# An antibody Fv against a Cyclobacteriaceae toxin

The surface this antibody covered was mostly helical: a long helix, a tight turn and the start of another helix, with a strand at one edge. It belonged to a toxin from Cyclobacteriaceae, possibly one domain of a larger protein.

Target sequence: MGDYKLSNAAKRDLSSIYEFGIETFGIHQARIYLNKLHKAFLILAENRELGHDVSEFAEGLRRYIFDSHAIFYLPIDSGVFIVRVLGQQMDYKKHIK

Starting heavy and light variable domains: VH: QVQLVQSGAEVKKPGSSVKVSCKASGGTFGGRFISWVRQAPGQGLEWMGWINPSRGTTNYAQKFQGRVIITADESSNTAYMELNSLKSEDTAVYYCAKHYGEYDPIGIPLYTGALDIWGQGTMVTVSS VL: DIVLTQTPLSLPVSLGDQASISCRSSQSLLFSDGEDLFHWYLQKPGQSPKLLIYKASDRFSGVPDRFSGSGSGTDFTLKISRVEAEDLGVYFCSQVTNRFITTFGAGTKLELK

Structure prediction before any mutation:
Amino acid sequence: MGDYKLSNAAKRDLSSIYEFGIETFGIHQARIYLNKLHKAFLILAENRELGHDVSEFAEGLRRYIFDSHAIFYLPIDSGVFIVRVLGQQMDYKKHIK
Amino acid sequence: QVQLVQSGAEVKKPGSSVKVSCKASGGTFGGRFISWVRQAPGQGLEWMGWINPSRGTTNYAQKFQGRVIITADESSNTAYMELNSLKSEDTAVYYCAKHYGEYDPIGIPLYTGALDIWGQGTMVTVSS
Amino acid sequence: DIVLTQTPLSLPVSLGDQASISCRSSQSLLFSDGEDLFHWYLQKPGQSPKLLIYKASDRFSGVPDRFSGSGSGTDFTLKISRVEAEDLGVYFCSQVTNRFITTFGAGTKLELK
């Protein structure tokens, strides 16, 4: 029953992921991956505690690993607020703070 | 709304280089890919390559690989196309054009490679 | 690679006529999702090209409904139900690969008889 909302930074993260996918794999595979991320956000909206607590980065923040990306989100009354979607090997401290 | 304004006409000698600018006016590139397309006098359209201004990545038509350099400066909302080792057959009008994308329900533009906004064109004449 | 063959190369018409322009691709780029990255442009004399139709059949914003696109795979058609003076110019088809490598047809000049 939950839904998700995207921060402006997360929207830019998704656009970058999509563009990288187009450049590397082509638009078809990029759209498939974007759809998979959308489904992952819906799963998080229904199961808000699936991710790990990473409050050391920001109060209440959770992290869910999906494929080659880490989804950073906050539980909210209506579901989840997606804060960032970062590459799995990125220095999260540098990009979240 | 957003317009693409290109640098002025140029006359060049064979063997030289030209660099054409393309500036977004009344807005930004909006994170969209920019393509360069040329048209020789009385001829059709020929795609040269694209750039993703936000990532700096490029893809060039095979015919121009090694001679074309496409760059962008996102802070000035300007893209550039440089063509080296000019020949008389490079005489053409050079256009920049912005990629169009419809937004999906979550607000991500879905690119199709369609070119919705074109610059006014820059005539480059190569003659000795 | 991809070759787009437009026919006819010149199309003389009277105002009010229906016009039909064909574009045939040497290969289909159709994927399982059914989308064709195939587009139509109009270039009026002394002007930059303008987008008319994208994804084979979708009219771009501000394009009159007398313009329609159809086709799939390798065969595509642009129709104008009633030609007006503002429709005269050169029409280009375009096919785009998965990574946005772009090919244009040679153009069809729509002109008065």

All structures and effects on binding were predicted rather than measured, and may be mistaken. Numbering runs sequentially along each chain. Antibody residues are labelled heavy or light, and all others belong to the toxin.

Initially, heavy CDR-H1 and CDR-H2 met Glu19 and Glu23 on the long helix, while CDR-H3 reached toward Tyr4, Leu6, Leu14 and Tyr18. The light chain covered the turn at Gly26 and the helix beyond it. Each round was compared with the parent sequence, the best design up to then.

## The light chain around the turn

Round 1 tried light F31Y and produced a predicted gain. Tyrosine lay against His28 as phenylalanine had, and no new hydrogen bond explained the benefit of its hydroxyl. Elsewhere, heavy Tyr111 settled onto Tyr18 as heavy Ile108 and Leu110 left it. This variant became the parent sequence.

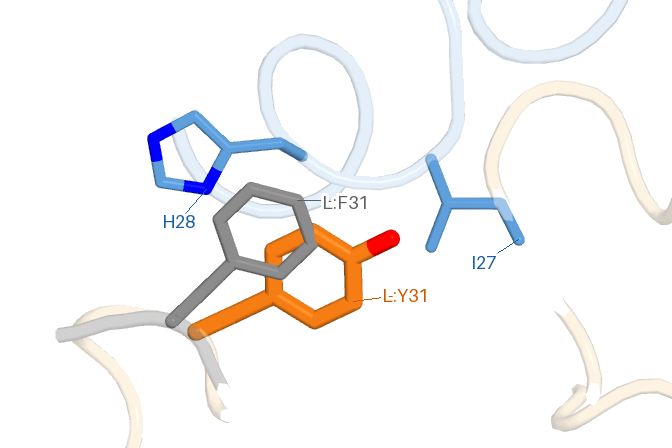
Light F31Y near Ile27 and His28, with the old side chain in gray (overlaid on the new pose), the new one in orange and target residues in blue. Only one of the repeated predictions is pictured each time, with dashes for its possible hydrogen bonds; the text follows the consensus of the predictions, so the two can differ.

In round 2, heavy P105F, light G34D and light N98D left predicted binding about level. Heavy Phe105 reached Asn35 and His38, where proline had made no steady contact, and formed a backbone hydrogen bond with Tyr4. Light Asp34 only grazed His28, and light Asp98 lacked the asparagine's bond to the Ile27 backbone. None was kept.

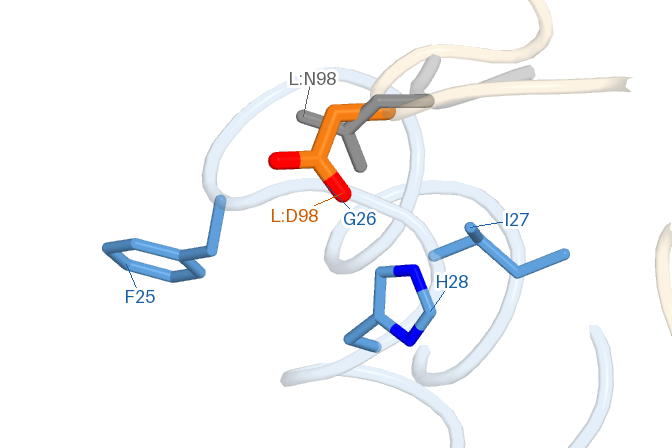
Light N98D beside Phe25, Gly26, Ile27 and His28.

Light Y31F, N98D and F100L followed in round 3, with no appreciable predicted change. Light Phe31 still rested on His28, light Asp98 bonded to the backbone of Ile27 and His28, and light Leu100 covered Ile22 and Ile27 as phenylalanine had. Preserving these roles may have made the combination tolerable, but the parent sequence stayed.

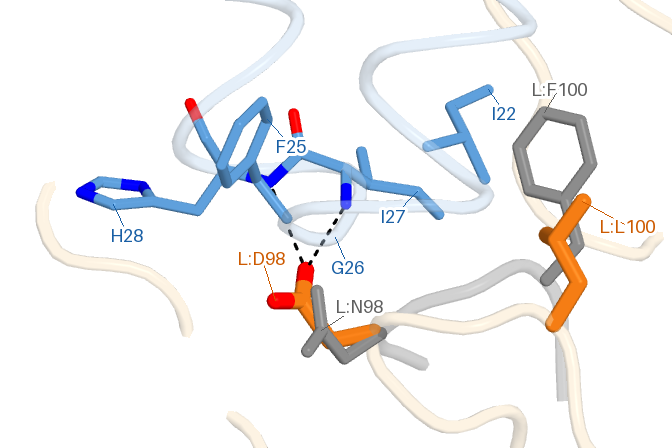
Light N98D and F100L with Ile22 and the Phe25 to His28 segment.

## The long helix and its flanks

Round 4 combined heavy F33L, heavy R55M and light N98D, for a large predicted loss. No reliable pose emerged. In the parent sequence, heavy Phe33 had lain across Glu19 and Glu23, and heavy Arg55 had formed a salt bridge with Glu23. Removing the ring and the positive charge plausibly hurt, though their separate effects were unknown.

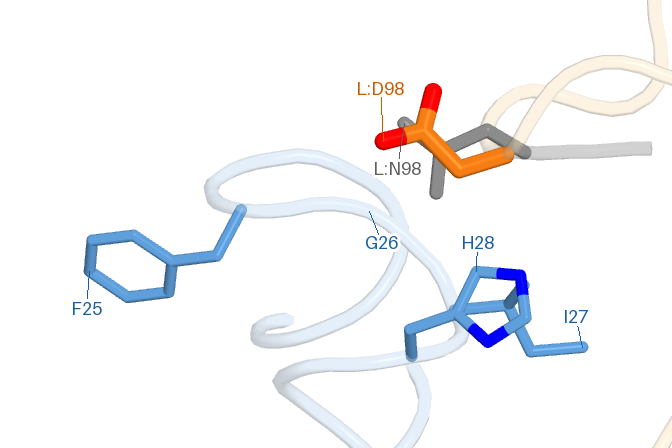
Light N98D near Phe25, Gly26, Ile27 and His28.

Heavy R55H, heavy L110M and light G34D brought a predicted gain in round 5. Heavy His55 replaced the salt bridge with hydrogen bonds to Ser16 and Glu23, and its ring also touched Glu19 and Phe20. Flexible heavy Met110 nestled against Tyr18 and Leu34, where leucine had made only glancing contacts, and light Asp34 brushed His28. All three entered the parent sequence, with the credit undivided.

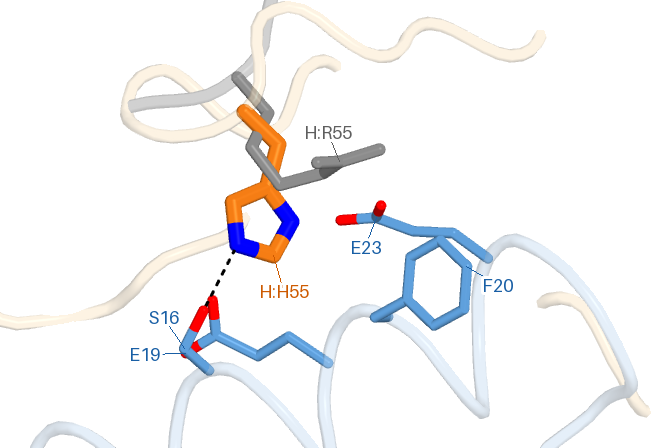
Heavy R55H among Ser16, Glu19, Phe20 and Glu23.

The prediction hardly moved in round 6, with heavy G101A, Y103I and P105F. Heavy positions 101 and 103 had no steady target contact before or after, which may explain their tolerance. Heavy Phe105 again reached His38, but the set was not retained.

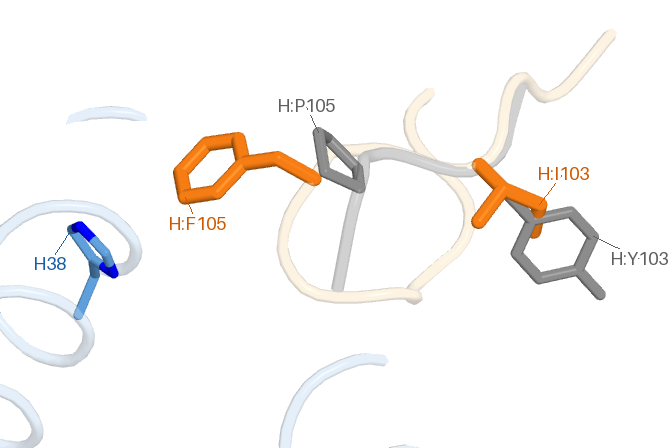
Heavy P105F and Y103I, shown with His38.

Round 7, comprising heavy P105F, heavy M110L and light N98D, was likewise predicted to be neutral and left the parent sequence intact. Heavy Phe105 met Asn35 and His38, while heavy Leu110 kept Tyr18 but gave up Leu34. Light Asp98 retained its backbone-to-backbone bond with Ile27 but lost the asparagine's other bonds at the turn. Extending toward His38 had again come without a net benefit.

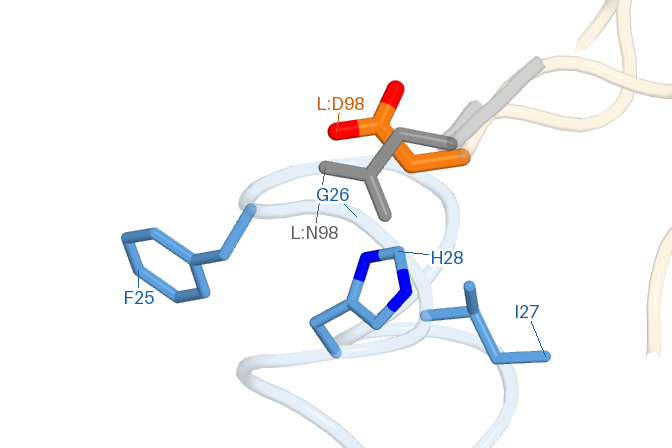
Light N98D against the turn from Phe25 to His28.

In round 8, heavy H55R, M110L and T112V yielded a predicted gain and formed the new parent sequence. Heavy Arg55 recovered the Glu23 salt bridge, rested on Phe20 and bonded to both the side chain and backbone of Ser16. Heavy Leu110 only skimmed Tyr18, and heavy Val112, like threonine, scarcely touched Arg31.

CDR-H3 also rearranged, bringing heavy Pro109 onto Leu14 and Tyr18 and letting heavy Tyr103 bond to Ser15. Valine, which has a methyl in place of threonine's hydroxyl, might have favored that loop shape, but it was not tested alone.

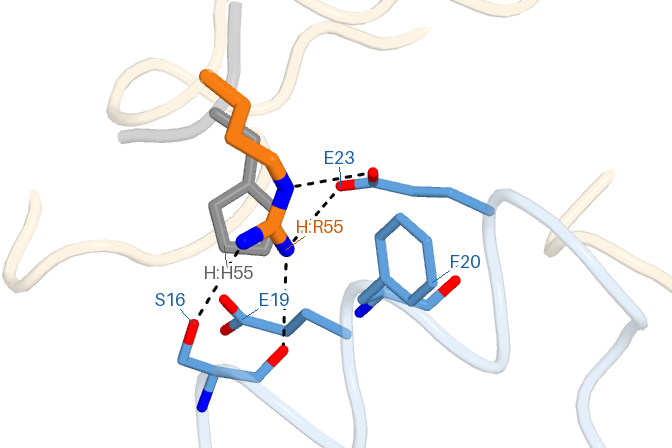
Heavy H55R alongside Ser16, Glu19, Phe20 and Glu23.

Heavy R55G, alone in round 9, caused a large predicted loss. Glycine gave up arginine's contacts with Ser16, Phe20 and Glu23, and heavy Thr57 also lost its bond to Glu23. Since both arginine and histidine had served here, the position appeared to need a sizeable hydrogen-bond donor that could also lie along the helix.

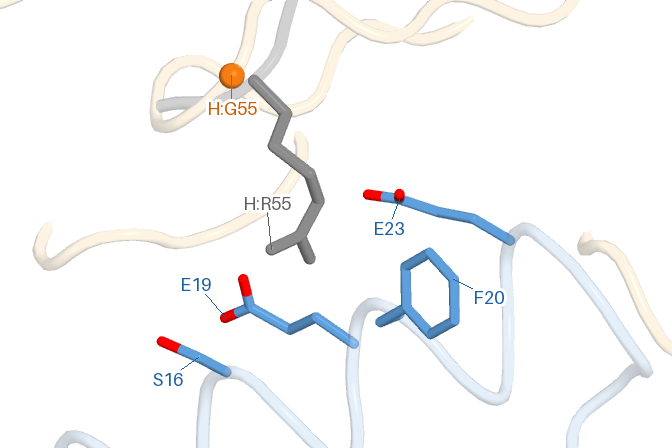
Heavy R55G facing Ser16, Glu19, Phe20 and Glu23.

## The hydrophobic patches and neighboring charges

Round 10 tested light F100M and returned a predicted loss. Methionine touched Ile22 and Ile27 just as phenylalanine had, so the contacts did not explain the result. A rigid ring may have fitted this patch better than a flexible chain, although leucine had been tolerated within the round 3 combination.

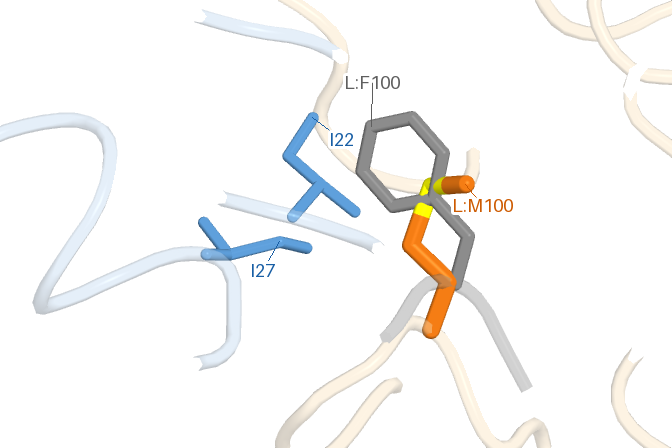
Light F100M next to Ile22 and Ile27.

With heavy P109E, heavy Y111P and light F100L, round 11 suffered a large predicted loss, and the pose shifted. Heavy Pro109 had sat among Leu14, Ser15, Tyr18 and Leu34, a largely nonpolar setting ill suited to glutamate. Heavy Tyr111 had bonded to Ser15 and Tyr18 and lain against Tyr18 and Glu19. Neither replacement held a steady contact, and light Leu100 kept Ile22 but not Ile27.

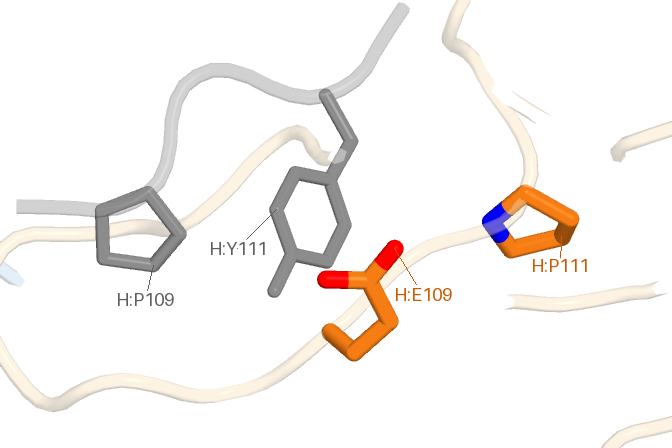
Heavy Y111P and P109E, with the old binder overlaid on the new pose and no target residue close enough to draw.

The single substitution heavy N52D gave a large predicted loss in round 12. Asparagine had hydrogen-bonded to Glu23, whereas aspartate placed a negative charge near both Glu19 and Glu23. The two side chains are almost identical in size, so repulsion and the missing donor were the likely causes. Across the interface, heavy Ile106 also left Tyr4 and Leu6.

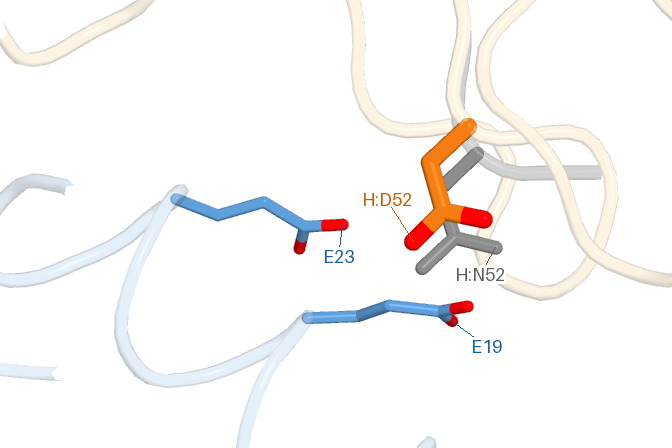
Heavy N52D close to Glu19 and Glu23.

Round 13 introduced heavy G107H, heavy Y111F and light N98R, and the predicted loss was large. With no trustworthy pose, only the old contacts offered clues. Heavy Gly107 had skirted Leu6 and Lys11, where histidine might not fit. Heavy Phe111 lacked the hydroxyl that had probably bonded to Ser15, and light Arg98 put bulk where asparagine had met the Ile27 backbone. Any of these could have contributed.

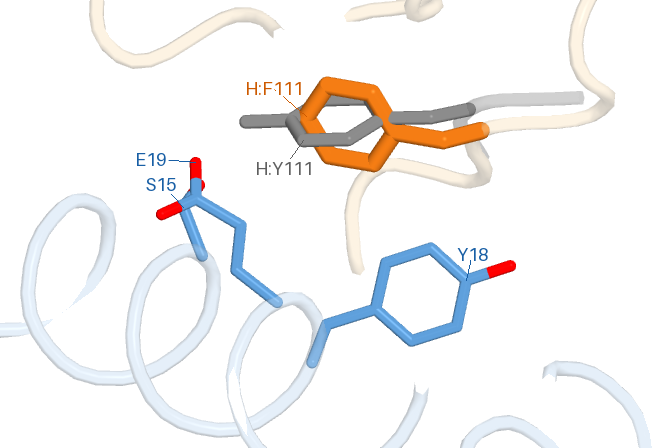
Heavy Y111F with Ser15, Tyr18 and Glu19.

## The rim near Arg31 and the CDR-H3 loop

Heavy V112T, light D34G and light F100L together led to a large predicted loss in round 14. Local differences were small: heavy Thr112 still grazed Arg31, light Gly34 lost a faint touch on His28, and light Leu100 kept Ile22 and Ile27. However, heavy Tyr103 left Ser15 and heavy Pro109 left Leu14. This partly undid the round 8 arrangement, suggesting an indirect effect on CDR-H3.

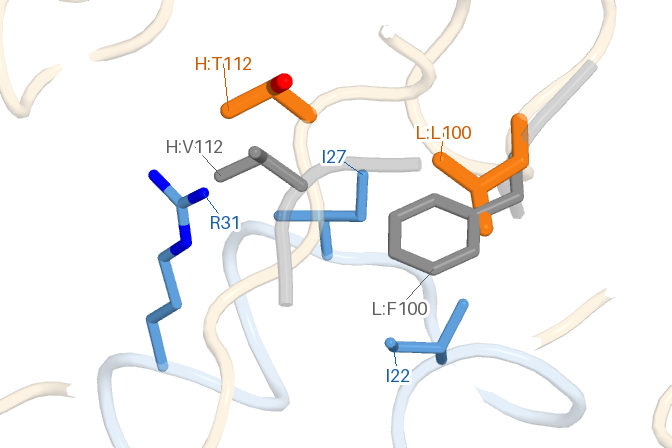
Light F100L and heavy V112T, shown with Ile22, Ile27 and Arg31.

For heavy G107Q, heavy Y111P and light N98D in round 15, the result was also a large predicted loss. Light Asp98 stayed at the turn, but neither heavy Gln107 nor heavy Pro111 engaged the target, and heavy Pro109 slipped off Leu14 and Tyr18. Proline lacks tyrosine's aromatic ring, hydroxyl and backbone NH, making it a plausible culprit, though it was never isolated.

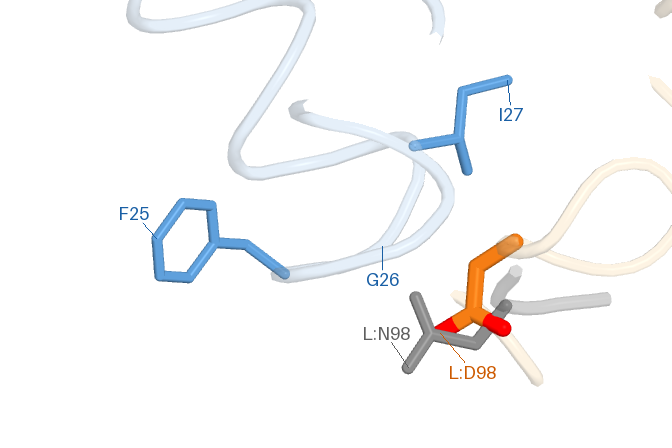
Light N98D beside Phe25, Gly26 and Ile27.

Round 16 made heavy F33H, light D36T and light F100L, incurring a large predicted loss. Heavy His33 did not reproduce phenylalanine's packing on Glu19 and Glu23. Uncharged light Thr36 forfeited the salt bridge to Arg31, and light Leu100 lost Ile27. Contacts on both helices had gone at once, so the cost could not be assigned to one substitution.

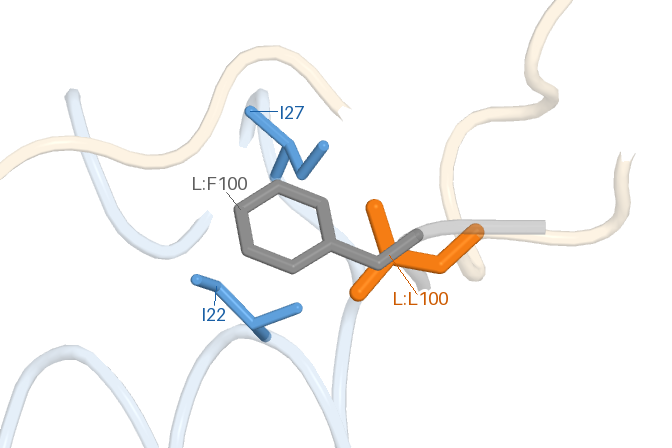
Light F100L near Ile22 and Ile27.

In round 17, heavy I106T, light N98D and light F100L showed a large predicted loss. Smaller, polar heavy Thr106 bonded to Tyr4 but no longer covered Leu6. Light Asp98 bonded to the backbone at the turn, while light Leu100 again missed Ile27. Both light substitutions had been tolerated in round 3, but in a different background, so thinner hydrophobic packing on either chain could have been responsible.

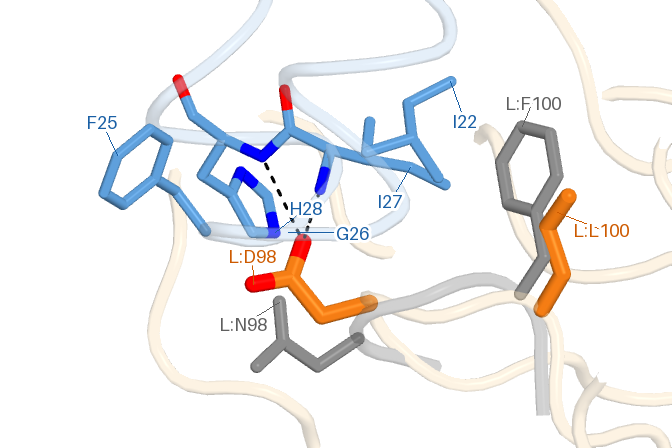
Light N98D and F100L with Ile22, Phe25, Gly26, Ile27 and His28.

## What the toxin wanted from a binder

The round 8 design was the best overall, with a confidently modelled interface and a large predicted gain over the start. It differed only by light F31Y, light G34D and heavy T112V, all at positions with modest target contact.

Its sequence was: VH: QVQLVQSGAEVKKPGSSVKVSCKASGGTFGGRFISWVRQAPGQGLEWMGWINPSRGTTNYAQKFQGRVIITADESSNTAYMELNSLKSEDTAVYYCAKHYGEYDPIGIPLYVGALDIWGQGTMVTVSS VL: DIVLTQTPLSLPVSLGDQASISCRSSQSLLYSDDEDLFHWYLQKPGQSPKLLIYKASDRFSGVPDRFSGSGSGTDFTLKISRVEAEDLGVYFCSQVTNRFITTFGAGTKLELK

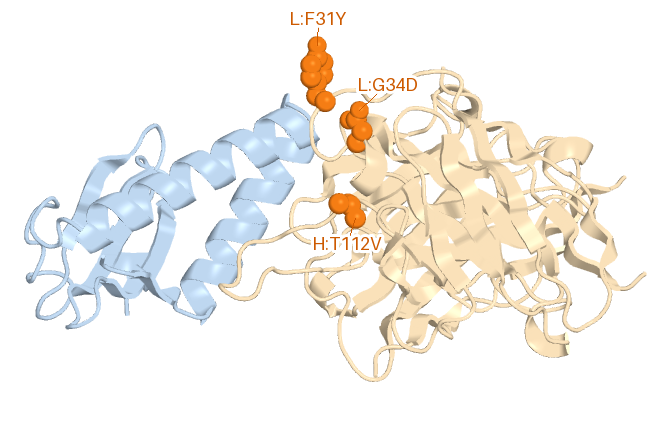
The whole final complex, with the target in pale blue, the binder in pale orange and side chains that differ from the start as orange spheres.

The predictions favored hydrogen-bond donors and positive charge around Glu19 and Glu23. Single substitutions gave the firmest evidence, supporting a neutral amide at heavy 52 and a long donor such as arginine at heavy 55. Heavy Arg32 and Thr57 added polar contacts, and heavy Phe33 and Trp50 supplied aromatic packing.

On the nonpolar patches, the predictions preferred phenylalanine to methionine at light 100, against Ile22 and Ile27. Combined substitutions gave more tentative support to heavy Ile106 on Tyr4 and Leu6, heavy Pro109 near Leu14 and Leu34, and heavy Tyr111 at Ser15 and Tyr18. Arg31 was met by the negative charges of light Asp33 and Asp36, while the turn accepted asparagine or, in some backgrounds, aspartate at light 98.

The predictions argued most clearly against an acid at heavy 52 or glycine at heavy 55. They also cautioned against combinations that disturbed heavy Phe33, Gly107, Pro109 or Tyr111, and gave no reason to extend toward His38.